User: The target is a zinc-binding dehydrogenase from Pseudomonadota.

Target sequence: MRTSADAVSRNTSKRIFATILTKGLTAWMAINAMAKPGEGDHALVQGASGGVGNLLARWLRARGITVIGTGSQRKLADLEQAVDHAFAYETVALDEHIRTLAPNGVDIVYELVGATTFATTLGVIRDGGTIAVIGAASGGAAIDETGLSRRGIRLVRGSTGQHVTKDNLQAAADEVFDAWRNGVFGTVSARKYPLPEAQLAHADILERRGDGPTVLVP

Starting nanobody, numbered sequentially: QVQLVESGGGLVQAGGSLRLSCAASGRTSSVLEYGWFRQAPGKERDIVAAISVKSGNTYYADSVKGRFTISRDNAKNTVYLQMNSLKPEDTAVYYCNAEYITSSPRRTLQSWGQGTQVTVSS

A model of the two together, with the target as the first chain:
């Protein structure tokens, strides 16, 4: 007979992964469908202390990308765990600091915040770079597309529904699960909150596995 | 590593003034920005003011604009917070902060002082 503590532990791990899957698919879209970074790139994640932004930043770092991330001052200590260079939105000379780190500008900006951060995004994106507009937590930015075109900056928009389709959902979910299992997303790894029979039962619906990555189906 | 030591706190009546000092030592050439934060009992630590090392641009929280001034003496590696027209709600522990770049690996990190108490009586 299982104890109350065992049941609580299993439910906690299941809830943690389900939360990560939704946000992880958005991060997957950003990296793989909207703006795929090259090795050695500098990426700015505007809103990297938020749920999607945090997973995205951690995943970029795991791929060898130098990550600059912004978030609220309150969350800065946690953000430092996810990125190479953490800055508060309140940073007085944010453009200047980012340019110190990337003198020619960053290669990609992942914009999750919008209106309040977009001026900085324009100031630090390099000519020829890519801006991926994933969210607008502060509202939509007024975007001068002619100005971006003059600088050779590629603007990519979209939502998970547009970029994560029935054809790629399983592969995307597999990559999210692999990242989660391997500790890429940090504080919510399977080792910290084991749910072996629940995770195995879910995976067994899809396919059998010995000890490696597990495929998830919605 | 950057070390920070605050001084200048104390007890003052409402309407009065205090000047806080923060002496920075260590790898101060790697500092991007200095800041002052405060934490009242039961509350989170909030930014008060900040100053960029390179440009000297400043930031102030809305609650202190026009009353507080952040400044820096490069020769002394010292950051100041001049606090005028003090109110009881300014009562808090005040912390000096520095954001700096490391090498190998190259990261941006923060350093904090131990804090200095400011108490404003009505």
């Amino acid at each position: 007979m299982r104890t109350s503590a065992d049941a609580v532990s299993r439910n906690t791990s299941k809830r943690i992964f389900a939360t990560i899957l939704t946000k992880g698919l958005t991060a997957w879209m950003a990296i793989n469908a909207m703006a795929k970074p090259g090795e050695g790139d500098h990426a700015l994640v505007q809103g990297a202390s938020g749920g999607v932004g945090n997973l995205l930043a951690r995943w970029l770092r795991a791929r060898g990308i130098t990550v600059i991330g912004t978030g609220s001052q309150r969350k800065l200590a946690d953000l430092e765990q996810a990125v190479d260079h953490a800055f508060a939105y309140e940073t007085v000379a944010l453009d200047e600091h980012i340019r110190t780190l990337a003198p020619n500008g960053v290669d990609i900006v992942y914009e999750l915040v919008g209106a309040t951060t977009f001026a900085t995004t324009l100031g630090v994106i390099r000519d020829g770079g890519t801006i991926a507009v994933i969210g607008a937590a502060s509202g939509g930015a007024a975007i001068d597309e002619t100005g971006l075109s003059r600088r050779g900056i590629r603007l990519v928009r979209g939502s998970t529904g547009q970029h994560v389709t029935k054809d790629n959902l399983q592969a995307a979910a597999d990559e999210v699960f692999d990242a989660w299992r391997n500790g890429v997303f940090g504080t919510v790894s399977a080792r910290k909150y084991p749910l072996p029979e629940a995770q195995l039962a879910h995976a067994d619906i899809l396919e059998r596995r010995g000890d490696g990555p597990t495929v998830l189906v919605p | 590593q950057v070390q920070l030591v605050e001084s200048g706190g104390g007890l003052v009546q409402a309407g009065g003034s205090l000047r806080l000092s923060c002496a920075a030592s260590g790898r101060t050439s790697s500092v991007l920005e200095y800041g002052w934060f405060r934490q009242a009992p039961g509350k989170e630590r909030d930014i008060v003011a900040a100053i960029s090392v390179k440009s000297g641009n400043t930031y102030y929280a809305d609650s202190v604009k026009g009353r507080f001034t952040i400044s820096r003496d490069n020769a002394k590696n010292t950051v100041y917070l001049q606090m005028n027209s003090l109110k009881p709600e300014d009562t808090a522990v005040y912390y000096c902060n520095a954001e700096y770049i490391t090498s190998s690996p190259r990261r941006t990190l923060q350093s904090w002082g131990q804090g200095t108490q400011v108490t404003v009586s009505s």

Reply: All structures and binding outcomes here are computed predictions, not measurements.

User: In the binder's CDR1, E33 rests against the target's T91 and hydrogen-bonds to its H97. Is binding lost with E33P?

Reply: Yes, predicted binding declines sharply, and the mutant has no reliable placement on the target. Proline cannot make that hydrogen bond and may also distort the loop.

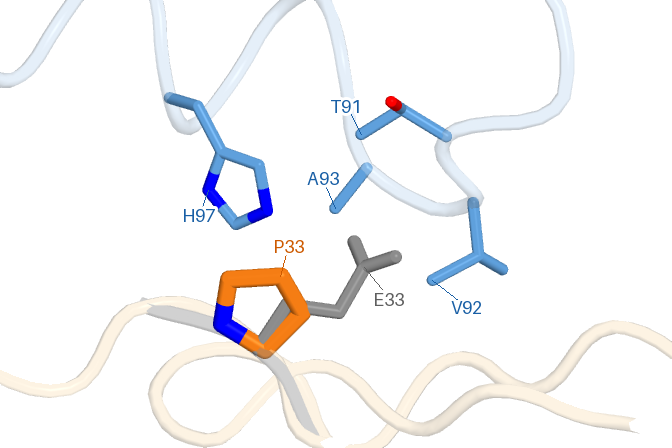
E33P overlaid on the baseline pose near T91, V92, A93 and H97, with the old side chain gray, the new one orange and target residues blue. Dashes in these pictures mark polar contacts in a single prediction; the discussion ignores those that don't recur across predictions.

User: T58, in CDR2, only grazes the target's V92. Is T58W harmful or helpful to the complex?

Reply: Neither; it is predicted to be roughly neutral, so the baseline stays. Tryptophan also just grazes V92, suggesting that its extra bulk finds little to pack against.

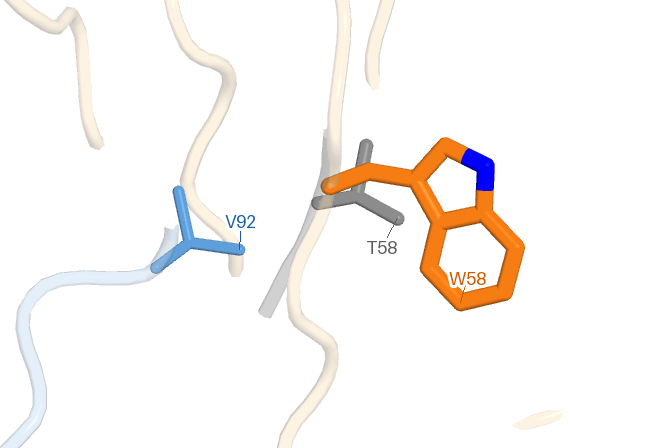
T58W beside the target's V92.

User: L32 in CDR1 packs against the target's F87 and H97, while L109 in CDR3 brushes its E80. Can L32D/L109I be regarded as beneficial?

Reply: No, it is predicted to be highly detrimental, leaving no dependable pose. A charge against the target's F87 ring is a plausible cause, but the two mutations cannot be separated.

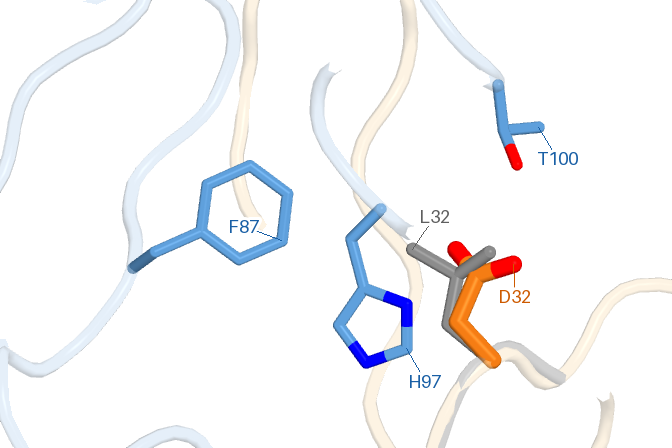
L32D overlaid on the baseline pose, with target residues F87, H97 and T100.

User: I101, in CDR3, sits against the target's L101. Is binding lost with I101T?

Reply: Yes, predicted binding declines. Threonine makes no consistent contact, probably because it is too small and polar to pack against that leucine. Nearby contacts shift too: the binder's R106 loses its hydrogen bond to the backbone of the target's T100.

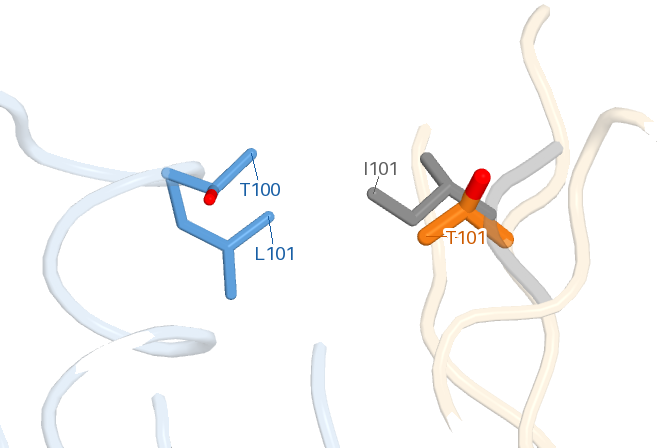
I101T with target residues T100 and L101.

User: N57, in CDR2, lightly touches the target's V92. Does N57L harm or help the complex?

Reply: It helps in the prediction and becomes the baseline. Leucine skims the target's V92 and A93, while the binder's E44 loses a salt bridge to the target's R74. A nonpolar side chain may suit those nonpolar neighbors, but such faint contacts hardly explain the gain.

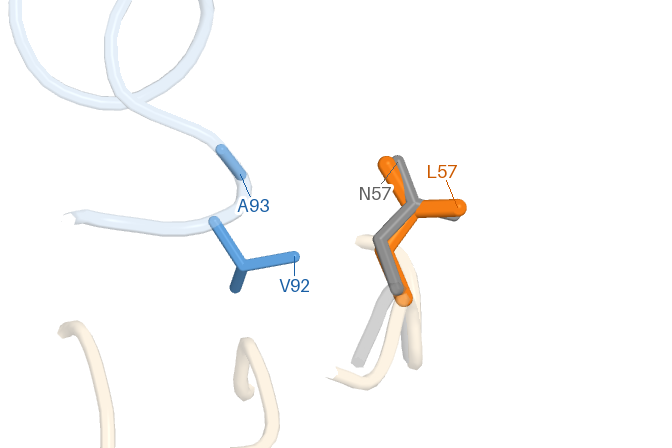
N57L near the target's V92 and A93.

User: K54 in CDR2 lies against the target's E96, and E99 in CDR3 against its F87. Can K54E/E99N be considered beneficial?

Reply: Yes, the pair is predicted to be beneficial, and both mutations join the baseline. E54 puts like charges together at the target's E96, and N99 only brushes F87. Meanwhile the binder's E33 gains packing on the target's T91 and V92, plus a hydrogen bond to the V92 backbone. Removing a charge beside F87 may help, but neither mutation can be credited alone.

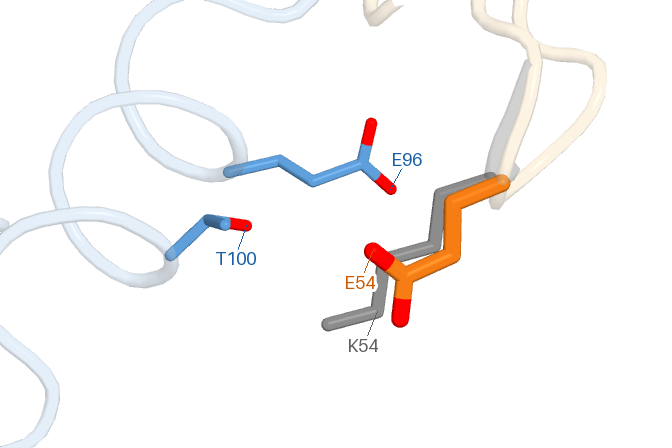
K54E with target residues E96 and T100.

User: Q110, in CDR3, packs on the target's L76 and hydrogen-bonds to its Q73 and, through the binder's backbone, its E80. Is binding lost with Q110Y?

Reply: No, predicted binding improves, making this the baseline. Tyrosine keeps the E80 bond, packs against the target's L76, A86 and F87, and hydrogen-bonds to the backbone of its A88. The ring seems to fill a hydrophobic patch while the hydroxyl reaches a polar partner. In the binder's framework, D46 gains a salt bridge to the target's R74, and I47 engages its Q73.

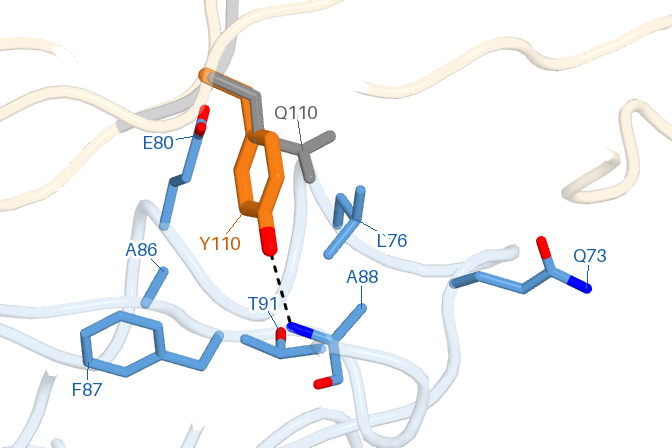
Q110Y among target residues Q73, L76, E80, A86, F87, A88 and T91.

User: T108, in CDR3, pairs backbone to backbone with the target's D84 and A86, hydrogen-bonds to its H85, and packs on H85 and F87. Is T108S harmful or helpful?

Reply: Neither; the prediction is about level, and the baseline keeps threonine. Serine retains all those contacts. Pairing along this target strand probably needs the backbone and hydroxyl more than the methyl group.

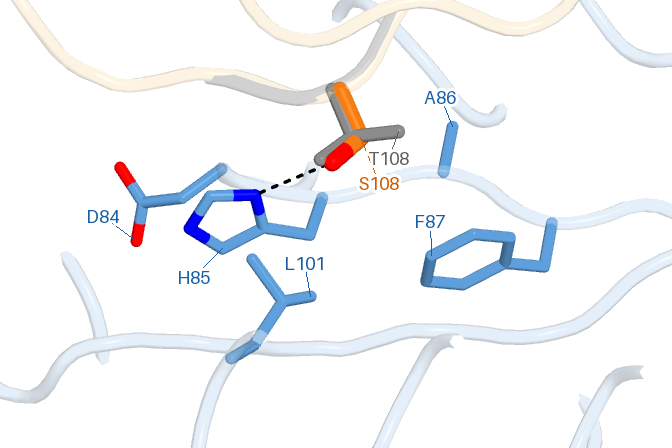
T108S with target residues D84, H85, A86, F87 and L101.

User: E54 lies against the target's similarly charged E96. Can E54Y be regarded as beneficial?

Reply: No, it is predicted to be inconsequential, and E54 stays. Tyrosine removes the charge pairing but finds no stable contact, and the binder's S52 loses its hydrogen bond to E96. These effects may cancel, or the position may simply matter little.

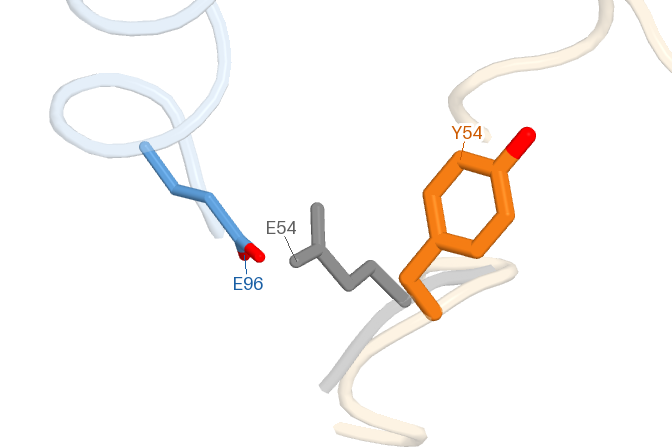
E54Y near the target's E96.

User: L109 now packs on the target's E80, and Y110 covers its L76, A86 and F87 while bonding to E80 and A88. Is binding lost with L109R/Y110S?

Reply: Yes, predicted binding falls steeply. Arginine merely brushes the target's E80 without forming a salt bridge, and serine hardly reaches L76 or E80. Losing the ring is a likely contributor, though either mutation could be costly.

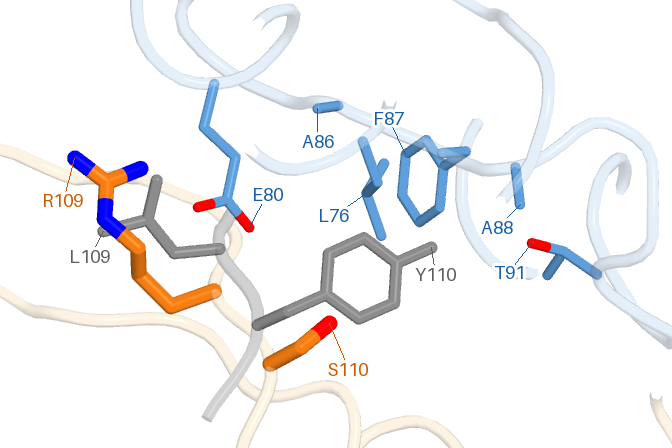
L109R/Y110S with target residues L76, E80, A86, F87, A88 and T91.

User: With Y110 on that same patch, is Y110D harmful or helpful?

Reply: Very harmful in the prediction, with no trustworthy pose remaining. Aspartate would put a negative charge on a hydrophobic surface and near the target's acidic E80, which probably compounds the loss of the ring.

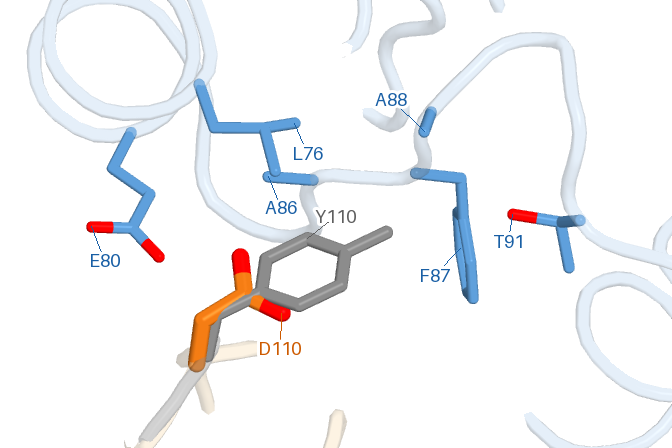
Y110D overlaid on the baseline pose, with target residues L76, E80, A86, F87, A88 and T91.

User: E33 packs on the target's T91 and V92 and hydrogen-bonds to its H97 and the backbone of V92 and A93. Y110 lies on the target's L76, A86 and F87. Is E33L/Y110N beneficial?

Reply: No, it is predicted to be severely detrimental. Leucine only packs on the target's H97, and asparagine only hydrogen-bonds to its E80. A polar network and an aromatic contact disappear together, so their shares of the loss are unknown.

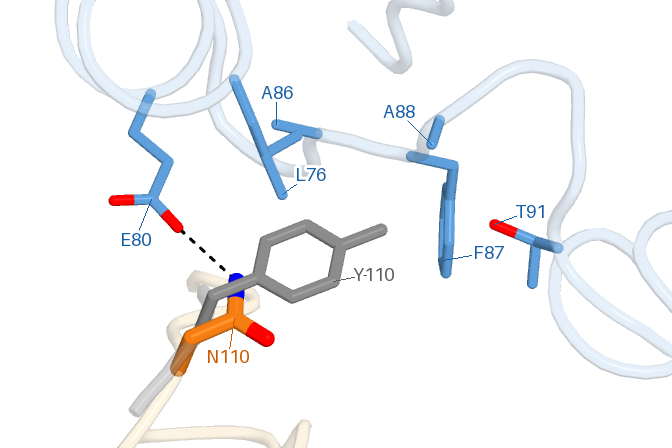
Y110N with target residues L76, E80, A86, F87, A88 and T91.

User: L109 rests on the target's E80. Is binding lost with L109G alone?

Reply: Yes, predicted binding drops greatly. Glycine scarcely touches E80, the binder's N99 loses a hydrogen bond to the backbone of the target's A86, and Y110 loses its packing on F87. Leucine may therefore help hold CDR3 in shape for its neighbors.

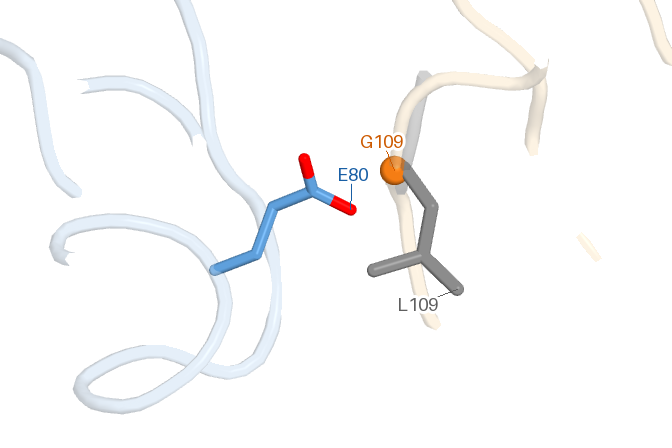
L109G beside the target's E80.

User: R106, in CDR3, makes only glancing contact with the target's H85, T100 and L101. Does R106K harm or help?

Reply: Neither; it is predicted to be about neutral and is not carried forward. Lysine grazes the target's H85 and L101. Swapping one long, positive side chain for another probably changes little at so loose a contact.

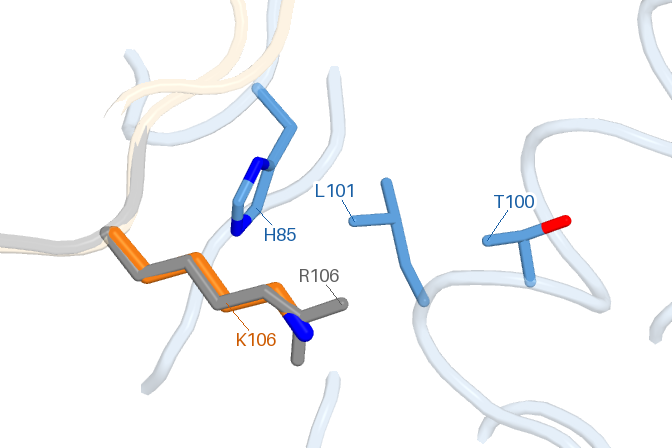
R106K with target residues H85, T100 and L101.

User: Y110 spans the target's L76, A86 and F87 and bonds to its E80 and A88. Can Y110G be regarded as beneficial?

Reply: No, it is predicted to be strongly detrimental. Only the backbone bond to the target's E80 survives, and the binder's D46 and I47 lose their contacts with the target's R74 and Q73. Since glycine adds no charge, this points to the missing side chain itself, though added flexibility may contribute.

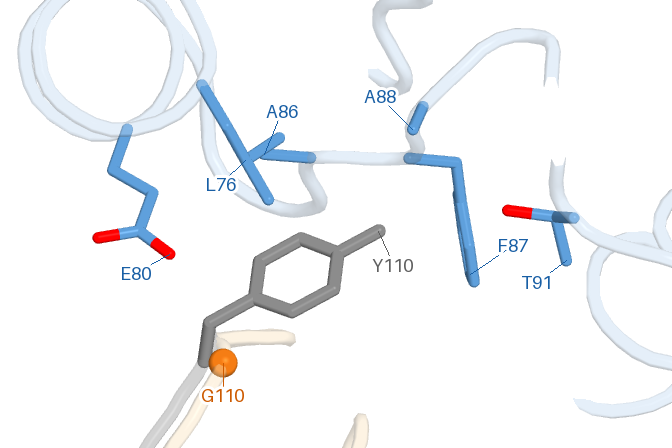
Y110G with target residues L76, E80, A86, F87, A88 and T91.

User: L32 packs against the target's F87 and H97, and I101 now just skims its T100 and L101. Is binding lost with L32Y/I101L?

Reply: Yes, predicted binding deteriorates markedly, and no convincing pose emerges. Tyrosine may be too large for the space beside F87 and H97, but a contribution from I101L cannot be excluded.

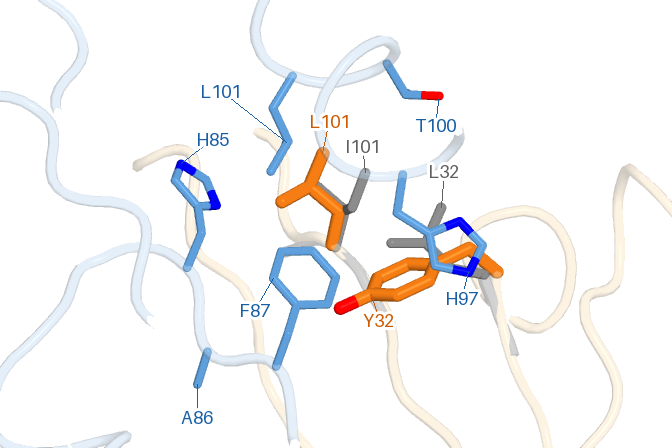
L32Y/I101L overlaid on the baseline pose, with target residues H85, A86, F87, H97, T100 and L101.

User: T58 grazes the target's V92, while N99 hydrogen-bonds to the backbone of its A86 and packs on its F87. Is T58I/N99K harmful or helpful?

Reply: Predicted to be very harmful. Isoleucine still grazes the target's V92, while lysine gives up A86 and F87 to lie against T91. Because position 58 tolerated tryptophan in an earlier baseline, N99K is the likelier cause, although it is not isolated.

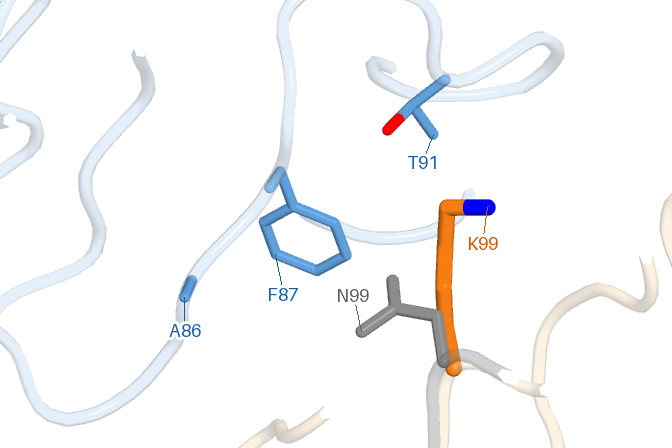
N99K with target residues A86, F87 and T91.

User: Which design is best overall?

Reply: The one carrying K54E/N57L/E99N/Q110Y. It is predicted to bind far better than the starting nanobody, with a confidently modelled interface.

Final sequence: QVQLVESGGGLVQAGGSLRLSCAASGRTSSVLEYGWFRQAPGKERDIVAAISVESGLTYYADSVKGRFTISRDNAKNTVYLQMNSLKPEDTAVYYCNANYITSSPRRTLYSWGQGTQVTVSS

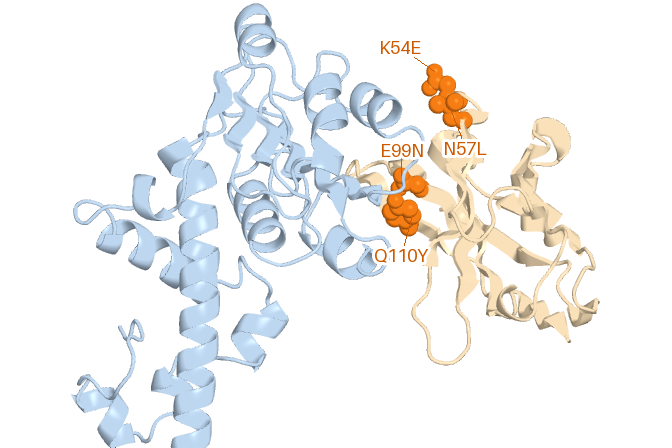
The final complex, with the target pale blue, the binder pale orange and side chains that differ from the start as orange spheres.

User: What does this target want from a binder?

Reply: The predictions favor a CDR3 laid along the target's D84 to A88 stretch. In the binder, that means threonine or serine at 108, leucine at 109 to support the loop, and tyrosine at 110 to cover the target's L76, A86 and F87. A small, neutral hydrogen-bonding residue such as asparagine appears to suit 99, and isoleucine is preferred over threonine at 101.

In CDR1, they favor keeping L32 against the target's F87 and H97, and E33 bonded to its H97 and the V92 and A93 backbone, although most of that evidence comes from paired mutations. Binder framework residues 44, 46 and 47 add contacts around the target's Q73 and R74. Leucine is favored at binder position 57, while 54, 58 and 106 show some tolerance.

The predictions argue against proline at 33, glycine at 109, and small or acidic residues at 110. Less certainly, they also disfavor aspartate or tyrosine at 32 and lysine at 99.